Engineer: The target is a nuclear transport factor 2 family protein from Piscinibacter: MKTTETDVLCHSPEAAVRSLQAAYRRGDLEAAVRCQDFRSEAILRMRRQAISFDAEAIERKARSLELSFRQATVERWPDFEGVTSTITSVEQIFDEFYMAIETGTVGACTYVRTLHLSWIGNRWSVLGAMHRPCTHG

The starting minibinder is: MDKSLEKILRIFEFFDFIYDDDVDEEELEFIVDDAAKILKKNGFSVGDMKYVTDNGYGFEFEVNSDKNEYSFYYDFKNKELDLYFEKSKKR

Predicted complex (target, then binder):
């Protein structure tokens, strides 16, 4: 049995985004999960609270985010057929959190959008859901 | 478009991501302070961001770059950002 870790490229922002798109195209939920960083996402979403961050609370939130991601993805599998895109810029917001500008096409629709990424543990990961782009064109 | 304005708008998309659920009134003061800190970490001078308007769940604030002053209203209920004032600082 081959390790599934070789199916996710995480050495650049573009590689991480493309790995998630590829996981969606081939129906590989576990690869899609590995493209995410639920712990970093949990840290971000817990910032709205006035309490100090408890490591156990962060891990509970991260597990909740993972479950939600899995349920949403299975219920409505993202369709990335025909999507061609590039990452045109990447900027650090703070700590491990980055914003990336994705420019691309799907059919006649041309789009520009912001994706949120993390860089931690020598890997790039996607934060939050990445939906099929298109409202233009 | 002014690169500073573009960056501000991208940071507001990040705010939509991290404050994505309904915001309780008890959380507003903390969220406004947190948003101001993030903008400051990104090189912006930030004015009165603790302002909550009578029209609902939002705040007005002034953000300054080297070139321009910007005044925004952000509506947490509708997830809308309005740029309602832009003024050049330099002649």
């Amino acid at each position: 049995m081959k390790t599934t870790e070789t199916d996710v490229l995480c050495h650049s922002p573009e590689a991480a985004v493309r790995s998630l798109q590829a996981a969606y195209r081939r129906g590989d939920l576990e690869a899609a999960v590995r493209c995410q960083d639920f712990r970093s996402e949990a840290i971000l979403r817990m910032r709205r609270q006035a309490i100090s961050f408890d490591a156990e609370a962060i891990e509970r939130k991260a597990r909740s985010l993972e479950l939600s991601f899995r349920q949403a993805t299975v219920e409505r599998w993202p369709d990335f057929e025909g999507v061609t895109s590039t990452i045109t810029s990447v900027e650090q917001i703070f700590d491990e959190f980055y914003m990336a500008i994705e420019t691309g096409t799907v059919g006649a629709c041309t789009y520009v959008r912001t994706l949120h990424l993390s860089w931690i543990g020598n890997r790039w990961s996607v934060l939050g859901a990445m939906h099929r782009p298109c409202t233009h064109g | 478009m002014d690169k500073s304005l573009e960056k501000i708008l991208r940071i507001f998309e990040f705010f939509d991501f991290i404050y994505d659920d309904d915001v309780d009134e008890e959380e507003l003061e903390f969220i406004v302070d947190d948003a101001a800190k993030i903008l400051k970490k990104n090189g912006f001078s930030v004015g009165d961001m603790k302002y909550v308007t009578d029209n609902g769940y939002g705040f007005e604030f002034e953000v300054n770059s080297d070139k321009n002053e910007y005044s925004f209203y952000y509506d947490f209920k509708n997830k809308e950002l309005d740029l309602y004032f832009e003024k050049s600082k330099k002649r």

Analyst: Every structure and every effect on binding described here comes from computation, not from measurement.

Engineer: The first mutant is p.Asp2Glu, in a binder loop with no steady target contact. What happens?

Analyst: It is predicted to be harmless, with no gain, so the starting design remains the running best. The longer acid also stays clear of the target. Binder Arg10 loses its salt bridge to target Glu91 at no apparent cost.

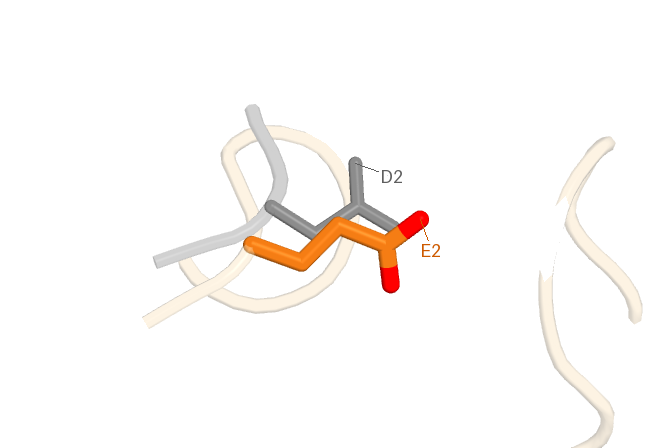
Close-up of p.Asp2Glu, with the old side chain gray and the new one orange; target residues, blue when shown, are too distant here. Throughout, dashed lines are the polar contacts of just the one model drawn; only those that persist from model to model count as bonds in the text.

Engineer: What about p.Phe85Val, on the binder's third strand, also outside the interface?

Analyst: That is predicted to be tolerated, leaving things about level. Valine makes no lasting target contact either, which probably explains why.

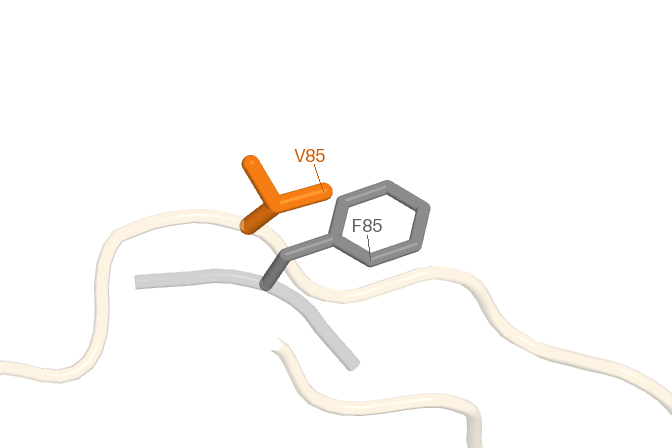
Close-up of p.Phe85Val, with no target residue near enough to draw.

Engineer: Next is p.Ile18Val + p.Val23Asn + p.Glu27Gln + p.Asp34Trp. Binder Ile18 rests against target Leu44, Val23 grazes target Arg48, and Glu27 and Asp34 form salt bridges with target Arg48 and Arg47, respectively.

Analyst: The combination is predicted to be very damaging. The binder sits differently, its Val18 only brushing target Arg48 and the other three making no steady contact. Removing two acids that pair with arginines is a plausible cause, though no substitution is isolated.

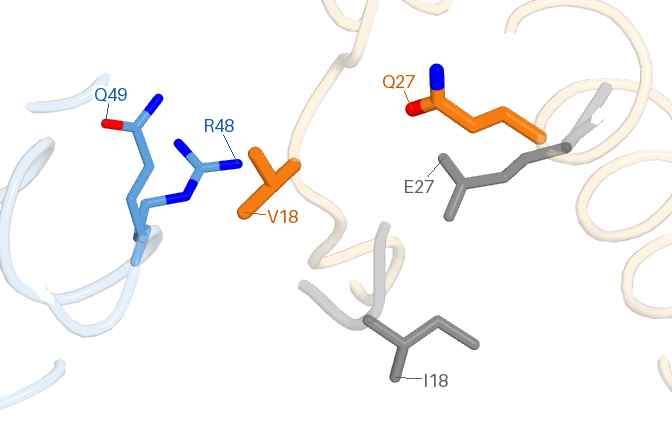
Close-up of p.Ile18Val + p.Glu27Gln with target Arg48 and Gln49.

Engineer: And p.Phe14Tyr? This ring on the binder's first helix nestles among target Leu44, Ile93, Phe94, Phe97 and His116.

Analyst: That one hydroxyl is predicted to be severely harmful. The binder can no longer be placed with confidence, so its contacts are unknown. The largely hydrophobic pocket probably lacks the room or a hydrogen-bond partner for a polar tip.

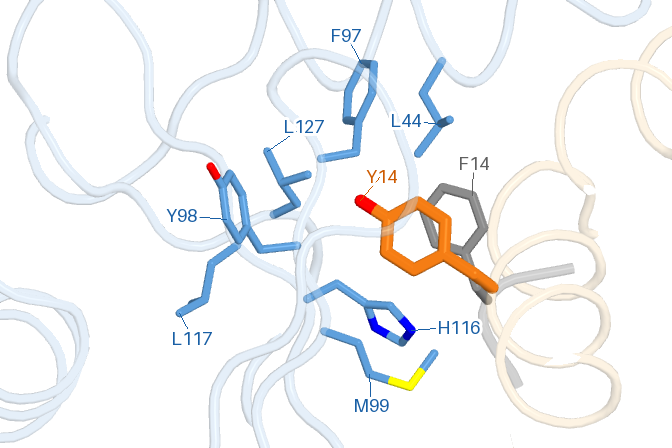
Close-up of p.Phe14Tyr with target residues including Leu44, Phe97, Met99 and His116.

Engineer: Next door is p.Phe15Leu, where the phenylalanine has no steady target contact. How does it fare?

Analyst: It is predicted to be helpful and becomes the running best. Leucine makes no steady contact either, but binder Ile18 now packs against target Arg47, and binder Glu27 against target Arg48. The benefit seems indirect, perhaps from a smaller side chain letting the helices settle differently.

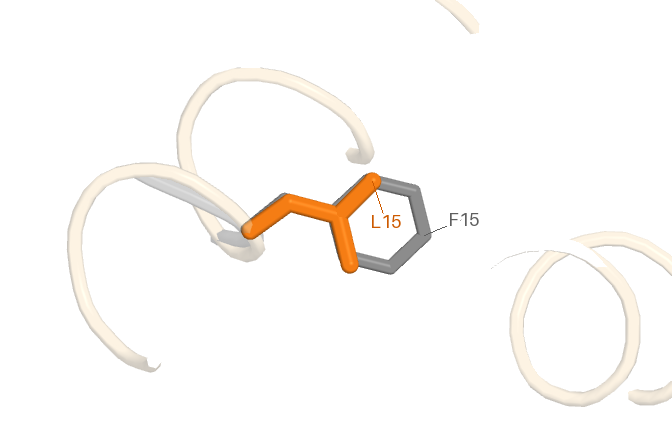
Close-up of p.Phe15Leu, with no target residue within drawing range.

Engineer: On that background comes p.Glu13Lys + p.Glu27Arg + p.Phe30Tyr + p.Ile38Phe. Binder Glu13 hydrogen-bonds to target Thr114, Glu27 and Phe30 lie against target Arg48, the acid forming a salt bridge, and Ile38 meets target Phe94.

Analyst: This mutant is predicted to be highly damaging. No reliable placement emerges. Putting an arginine beside target Arg48 could turn attraction into repulsion, but any of the four may contribute.

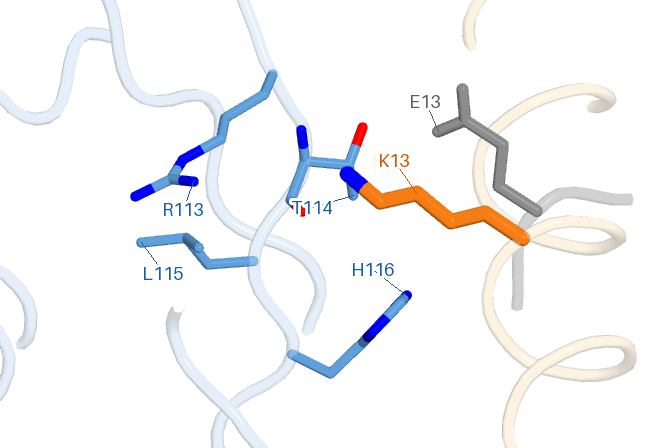
Close-up of p.Glu13Lys with target Arg113, Thr114, Leu115 and His116.

Engineer: How about p.Arg10Ile + p.Phe14Gly + p.Tyr19Glu + p.Asp21Trp? Binder Arg10 lies on target Met99 and Ile101, and Phe14 fills the pocket. Binder Tyr19 leans on target Arg48, which binder Asp21 skims.

Analyst: Together they are predicted to be very harmful. In a different pose, binder Ile10 touches target Ile101 and binder Glu19 pairs with target Arg48, while the glycine and tryptophan hold nothing. Losing the pocket's ring is a likely contributor, though the four effects cannot be separated.

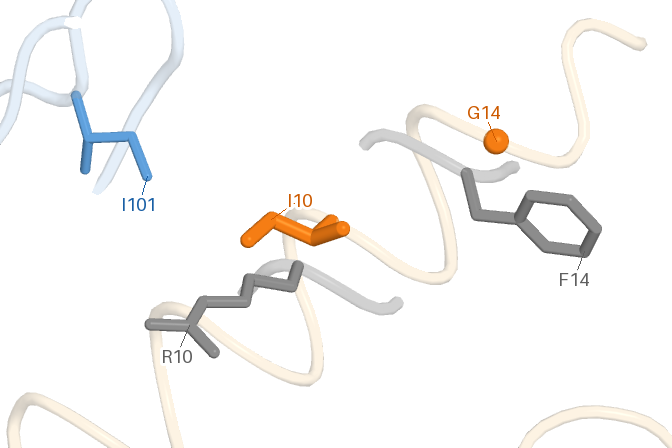
Close-up of p.Arg10Ile + p.Phe14Gly with target Ile101.

Engineer: Then p.Lys7Met, on the first helix, where the lysine lightly brushes target Glu91 and Met99?

Analyst: It is predicted to be strongly damaging. Methionine packs against target Glu91, and binder Ile18 loses touch with target Arg47. Those small changes do not explain so large a drop, although a positive charge near that glutamate may matter.

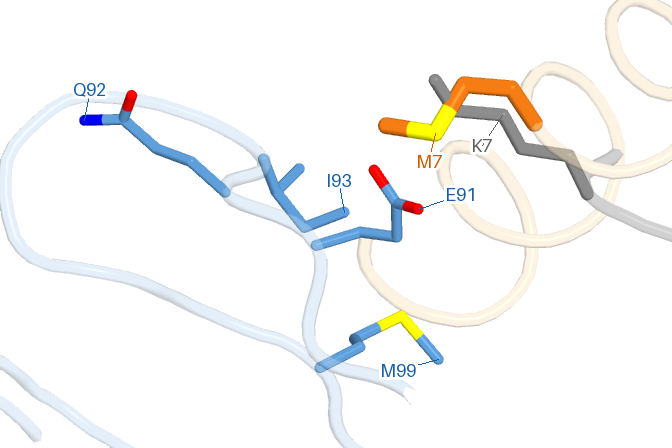
Close-up of p.Lys7Met with target Glu91, Gln92, Ile93 and Met99.

Engineer: Consider p.Glu6Arg + p.Asp20Glu + p.Glu27Asp + p.Lys37Glu. Binder Glu6 and Lys37 have no steady target partners, while Asp20 and Glu27 form salt bridges with target Arg45 and Arg48, respectively.

Analyst: This set is predicted to be advantageous, and all four substitutions join the running best. Both bridges survive, binder Glu20 adds packing against target Arg45, and positions 6 and 37 remain out of contact. Binder Lys7 gains a hydrogen bond to target Gln92's backbone, and binder Glu13 and Phe14 reach target Met99, while contacts with target Thr114 and Gly128 lapse. Adjusting the acids' reach while keeping their charge may improve the fit, but no single substitution can take the credit.

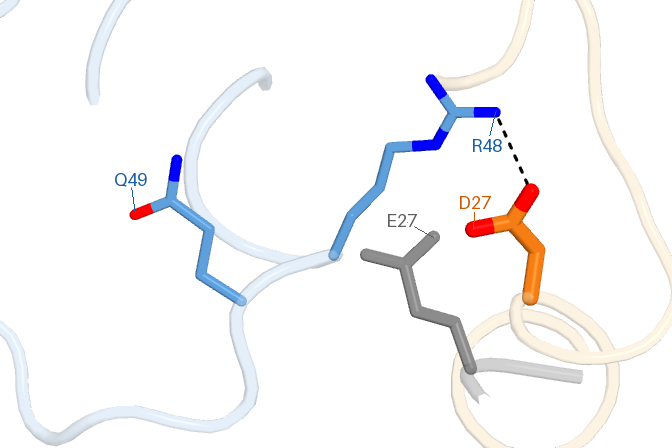
Close-up of p.Glu27Asp with target Arg48 and Gln49.

Engineer: What of p.Lys7Tyr + p.Asp21Gln + p.Asp22Gln + p.Phe30Leu? Binder Lys7 now has a salt bridge to target Glu91 as well. Target Arg48 grazes binder Asp21 and shares a backbone hydrogen bond with binder Asp22, and binder Phe30 covers target Arg48, Gln49 and Ala50.

Analyst: The mutant is predicted to be very harmful. The pose shifts: the tyrosine packs against target Ile93 and bonds to its backbone, binder Gln22 only skims target Arg45 and Lys61, and the other two disengage. Binder Phe17 also loses contacts with target Leu44 and Arg45. Several anchors probably weaken at once.

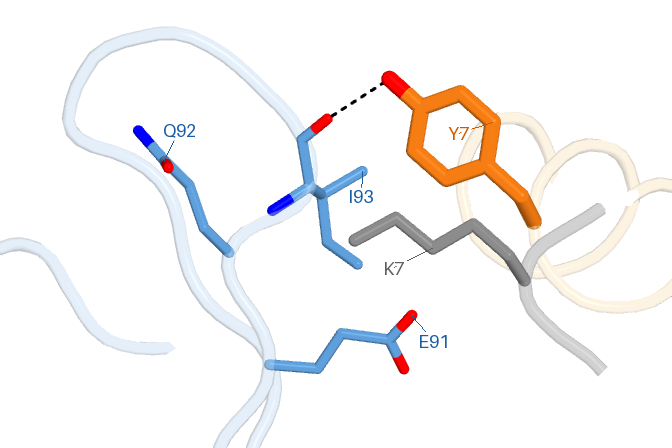
Close-up of p.Lys7Tyr with target Glu91, Gln92 and Ile93.

Engineer: And p.Asp27Thr alone? This acid on the binder's second helix lies against target Arg48 in a salt bridge.

Analyst: Threonine there is predicted to be harmful. It makes no steady contact, binder Asp22 loses its bond to target Arg48, and binder Ile18 leaves target Arg47. An acid at position 27 probably holds the arginine where neighboring residues can engage it too.

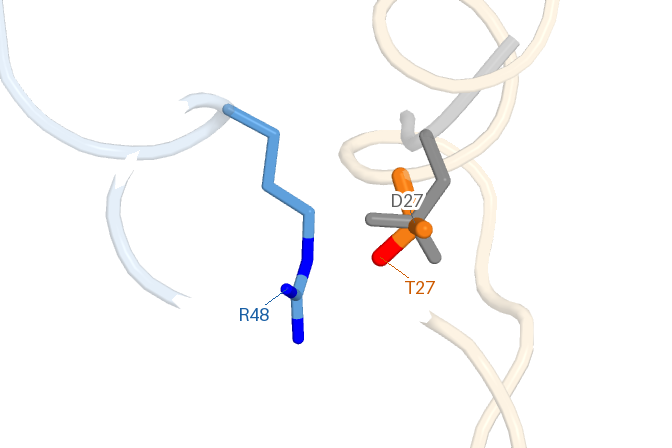
Close-up of p.Asp27Thr with target Arg48.

Engineer: Next comes p.Glu13Gln + p.Glu20Asp + p.Phe30Lys + p.Lys41Ser. In order, the old residues touch target Met99, pair with target Arg45, cover target Arg48 through Ala50, and pair with target Asp95.

Analyst: These are predicted to be damaging as a group. The first two keep their partners, and binder Lys30 contacts only target Arg48, bonding to its backbone. Binder Ser41 loses the salt bridge and just brushes target Phe94. The missing ring and charge pair may outweigh a new bridge from binder Asp21 to target Arg48.

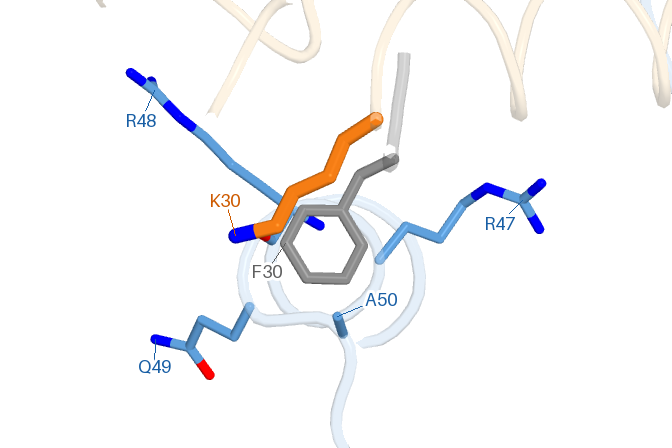
Close-up of p.Phe30Lys with target Arg47, Arg48, Gln49 and Ala50.

Engineer: What does p.Arg10Lys do? In the running best, this arginine makes only glancing contact with target Glu91, Ile93, Met99 and Ile101.

Analyst: The swap is predicted to be tolerated without improvement, so it is not kept. Lysine rests against target Glu91, and binder Glu13 regains its hydrogen bond to target Thr114. The arginine's light contacts seem easily replaced.

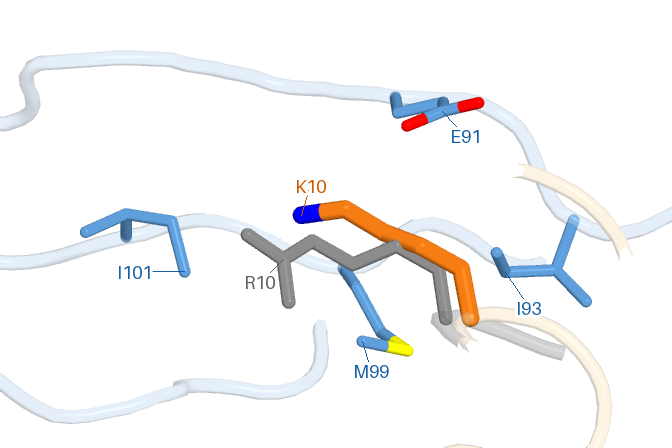
Close-up of p.Arg10Lys with target Glu91, Ile93, Met99 and Ile101.

Engineer: And p.Phe17Tyr? This first-helix residue sits against target Leu44, Arg45, His116 and Leu127, with a backbone hydrogen bond to that arginine.

Analyst: Here the hydroxyl is predicted to be harmless, and the running best stands. Tyrosine keeps most contacts and adds hydrogen bonds to target Glu41 and the backbone of target Gly128. These partners may just repay the cost of taking the hydroxyl out of water. Binder Glu37 also nears the like-charged target Asp95, which could offset a gain.

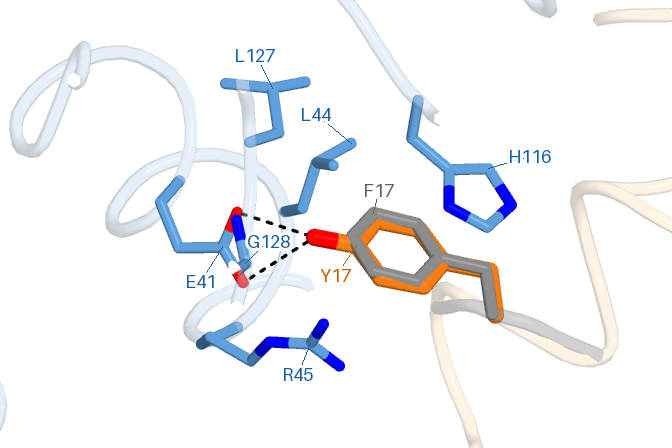
Close-up of p.Phe17Tyr with target Glu41, Leu44, Arg45, His116, Leu127 and Gly128.

Engineer: How does p.Lys7Tyr + p.Phe14Ser + p.Asp21Ser + p.Phe30Met fare? Binder Lys7 holds target Glu91 and Gln92, Phe14 occupies the pocket, Asp21 grazes target Arg48, and Phe30 spans target Arg48 through Ala50.

Analyst: It is predicted to be severely damaging. The binder adopts another pose, in which none of the four new residues keeps a target contact. Stripping two aromatic anchors and a charge pair probably leaves too little to hold the original arrangement.

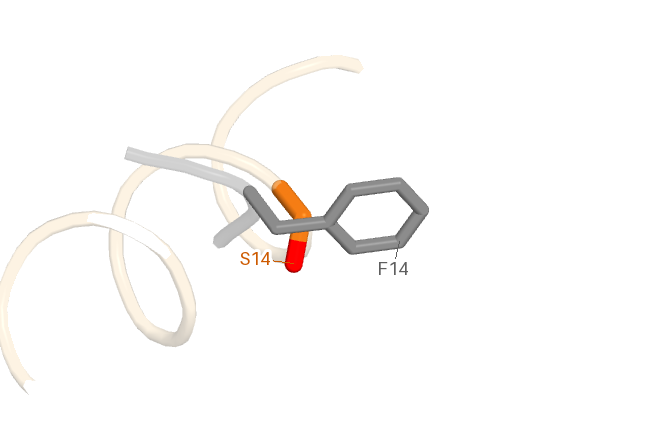
Close-up of p.Phe14Ser, with no target residue close enough to show.

Engineer: What about p.Phe30Lys by itself, replacing the ring over target Arg48, Gln49 and Ala50?

Analyst: On its own, it is predicted to be harmful. Lysine still lies along target Arg48 and Gln49 but misses Ala50. A flat ring probably suits this arginine-rich surface better than a flexible, positive chain, which may also account for some of the earlier loss in the mutant containing this substitution.

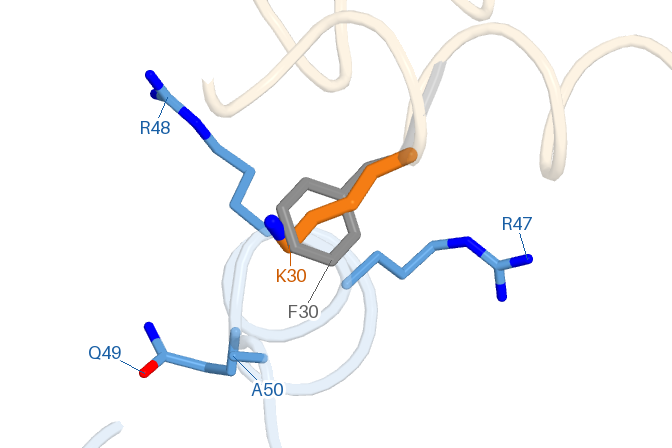
Close-up of p.Phe30Lys alone, with target Arg47, Arg48, Gln49 and Ala50.

Engineer: And p.Arg10Ser, shortening the side chain that skims target Glu91, Ile93, Met99 and Ile101?

Analyst: Serine is predicted to be tolerated, with essentially no change, and is not carried forward. It hydrogen-bonds to target Glu91. Binder Glu13 and Phe17 regain target Thr114 and Gly128, respectively, while binder Phe14 loses target Met99. Neither length nor charge appears necessary at position 10.

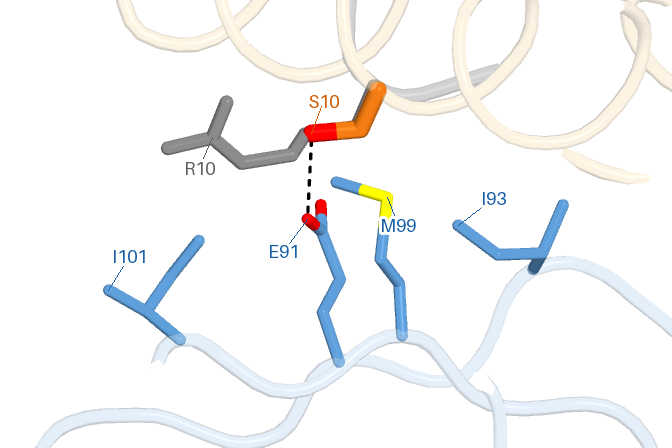
Close-up of p.Arg10Ser with target Glu91, Ile93, Met99 and Ile101.

Engineer: Which design comes out best overall?

Analyst: The one carrying p.Glu6Arg + p.Phe15Leu + p.Asp20Glu + p.Glu27Asp + p.Lys37Glu. It is predicted to bind far better than the start, with a confidently modelled interface.

Its sequence is: MDKSLRKILRIFEFLDFIYEDDVDEEDLEFIVDDAAEILKKNGFSVGDMKYVTDNGYGFEFEVNSDKNEYSFYYDFKNKELDLYFEKSKKR

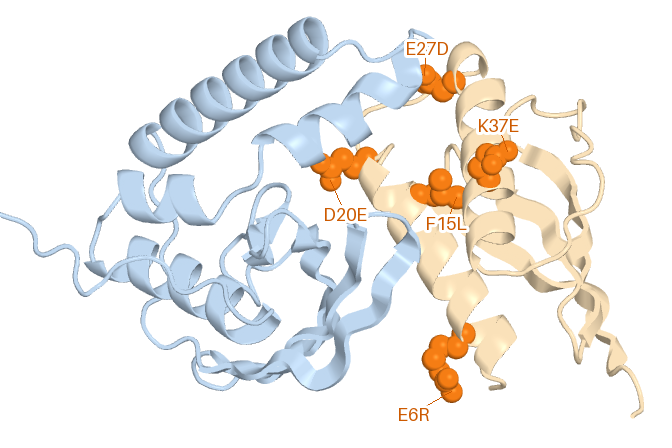
The whole final complex, with the target pale blue, the binder pale orange and the side chains that differ from the start as orange spheres.

Engineer: So what does this target want from a binder?

Analyst: The predictions favor a hydrophobic center flanked by matched charges. On the binder's first helix, Phe14 fills the pocket of target Leu44, Ile93, Phe94, Phe97, Met99 and His116, where even tyrosine is strongly disfavored. Position 17 accepts either ring, probably because polar partners are within reach. Lysine is preferred at position 7, beside target Glu91, whereas position 10 takes arginine, lysine or serine. Off the interface, leucine is favored over phenylalanine at position 15.

Target Arg45, Arg48 and Arg47 are met by binder acids at positions 20, 27 and 34, respectively, with binder Phe30 lying across target Arg48 through Ala50. Single substitutions support the acid at 27 and the ring at 30. The other two acids are not examined alone, nor are binder Ile38, Lys41 and Asn42, which meet target Phe94, Asp95 and the backbone of Ile93.

The predictions argue against shrinking binder Phe14 or making it polar, replacing binder Lys7 with an uncharged residue, neutralizing the acids that face the target's arginines, or placing positive charge against those arginines.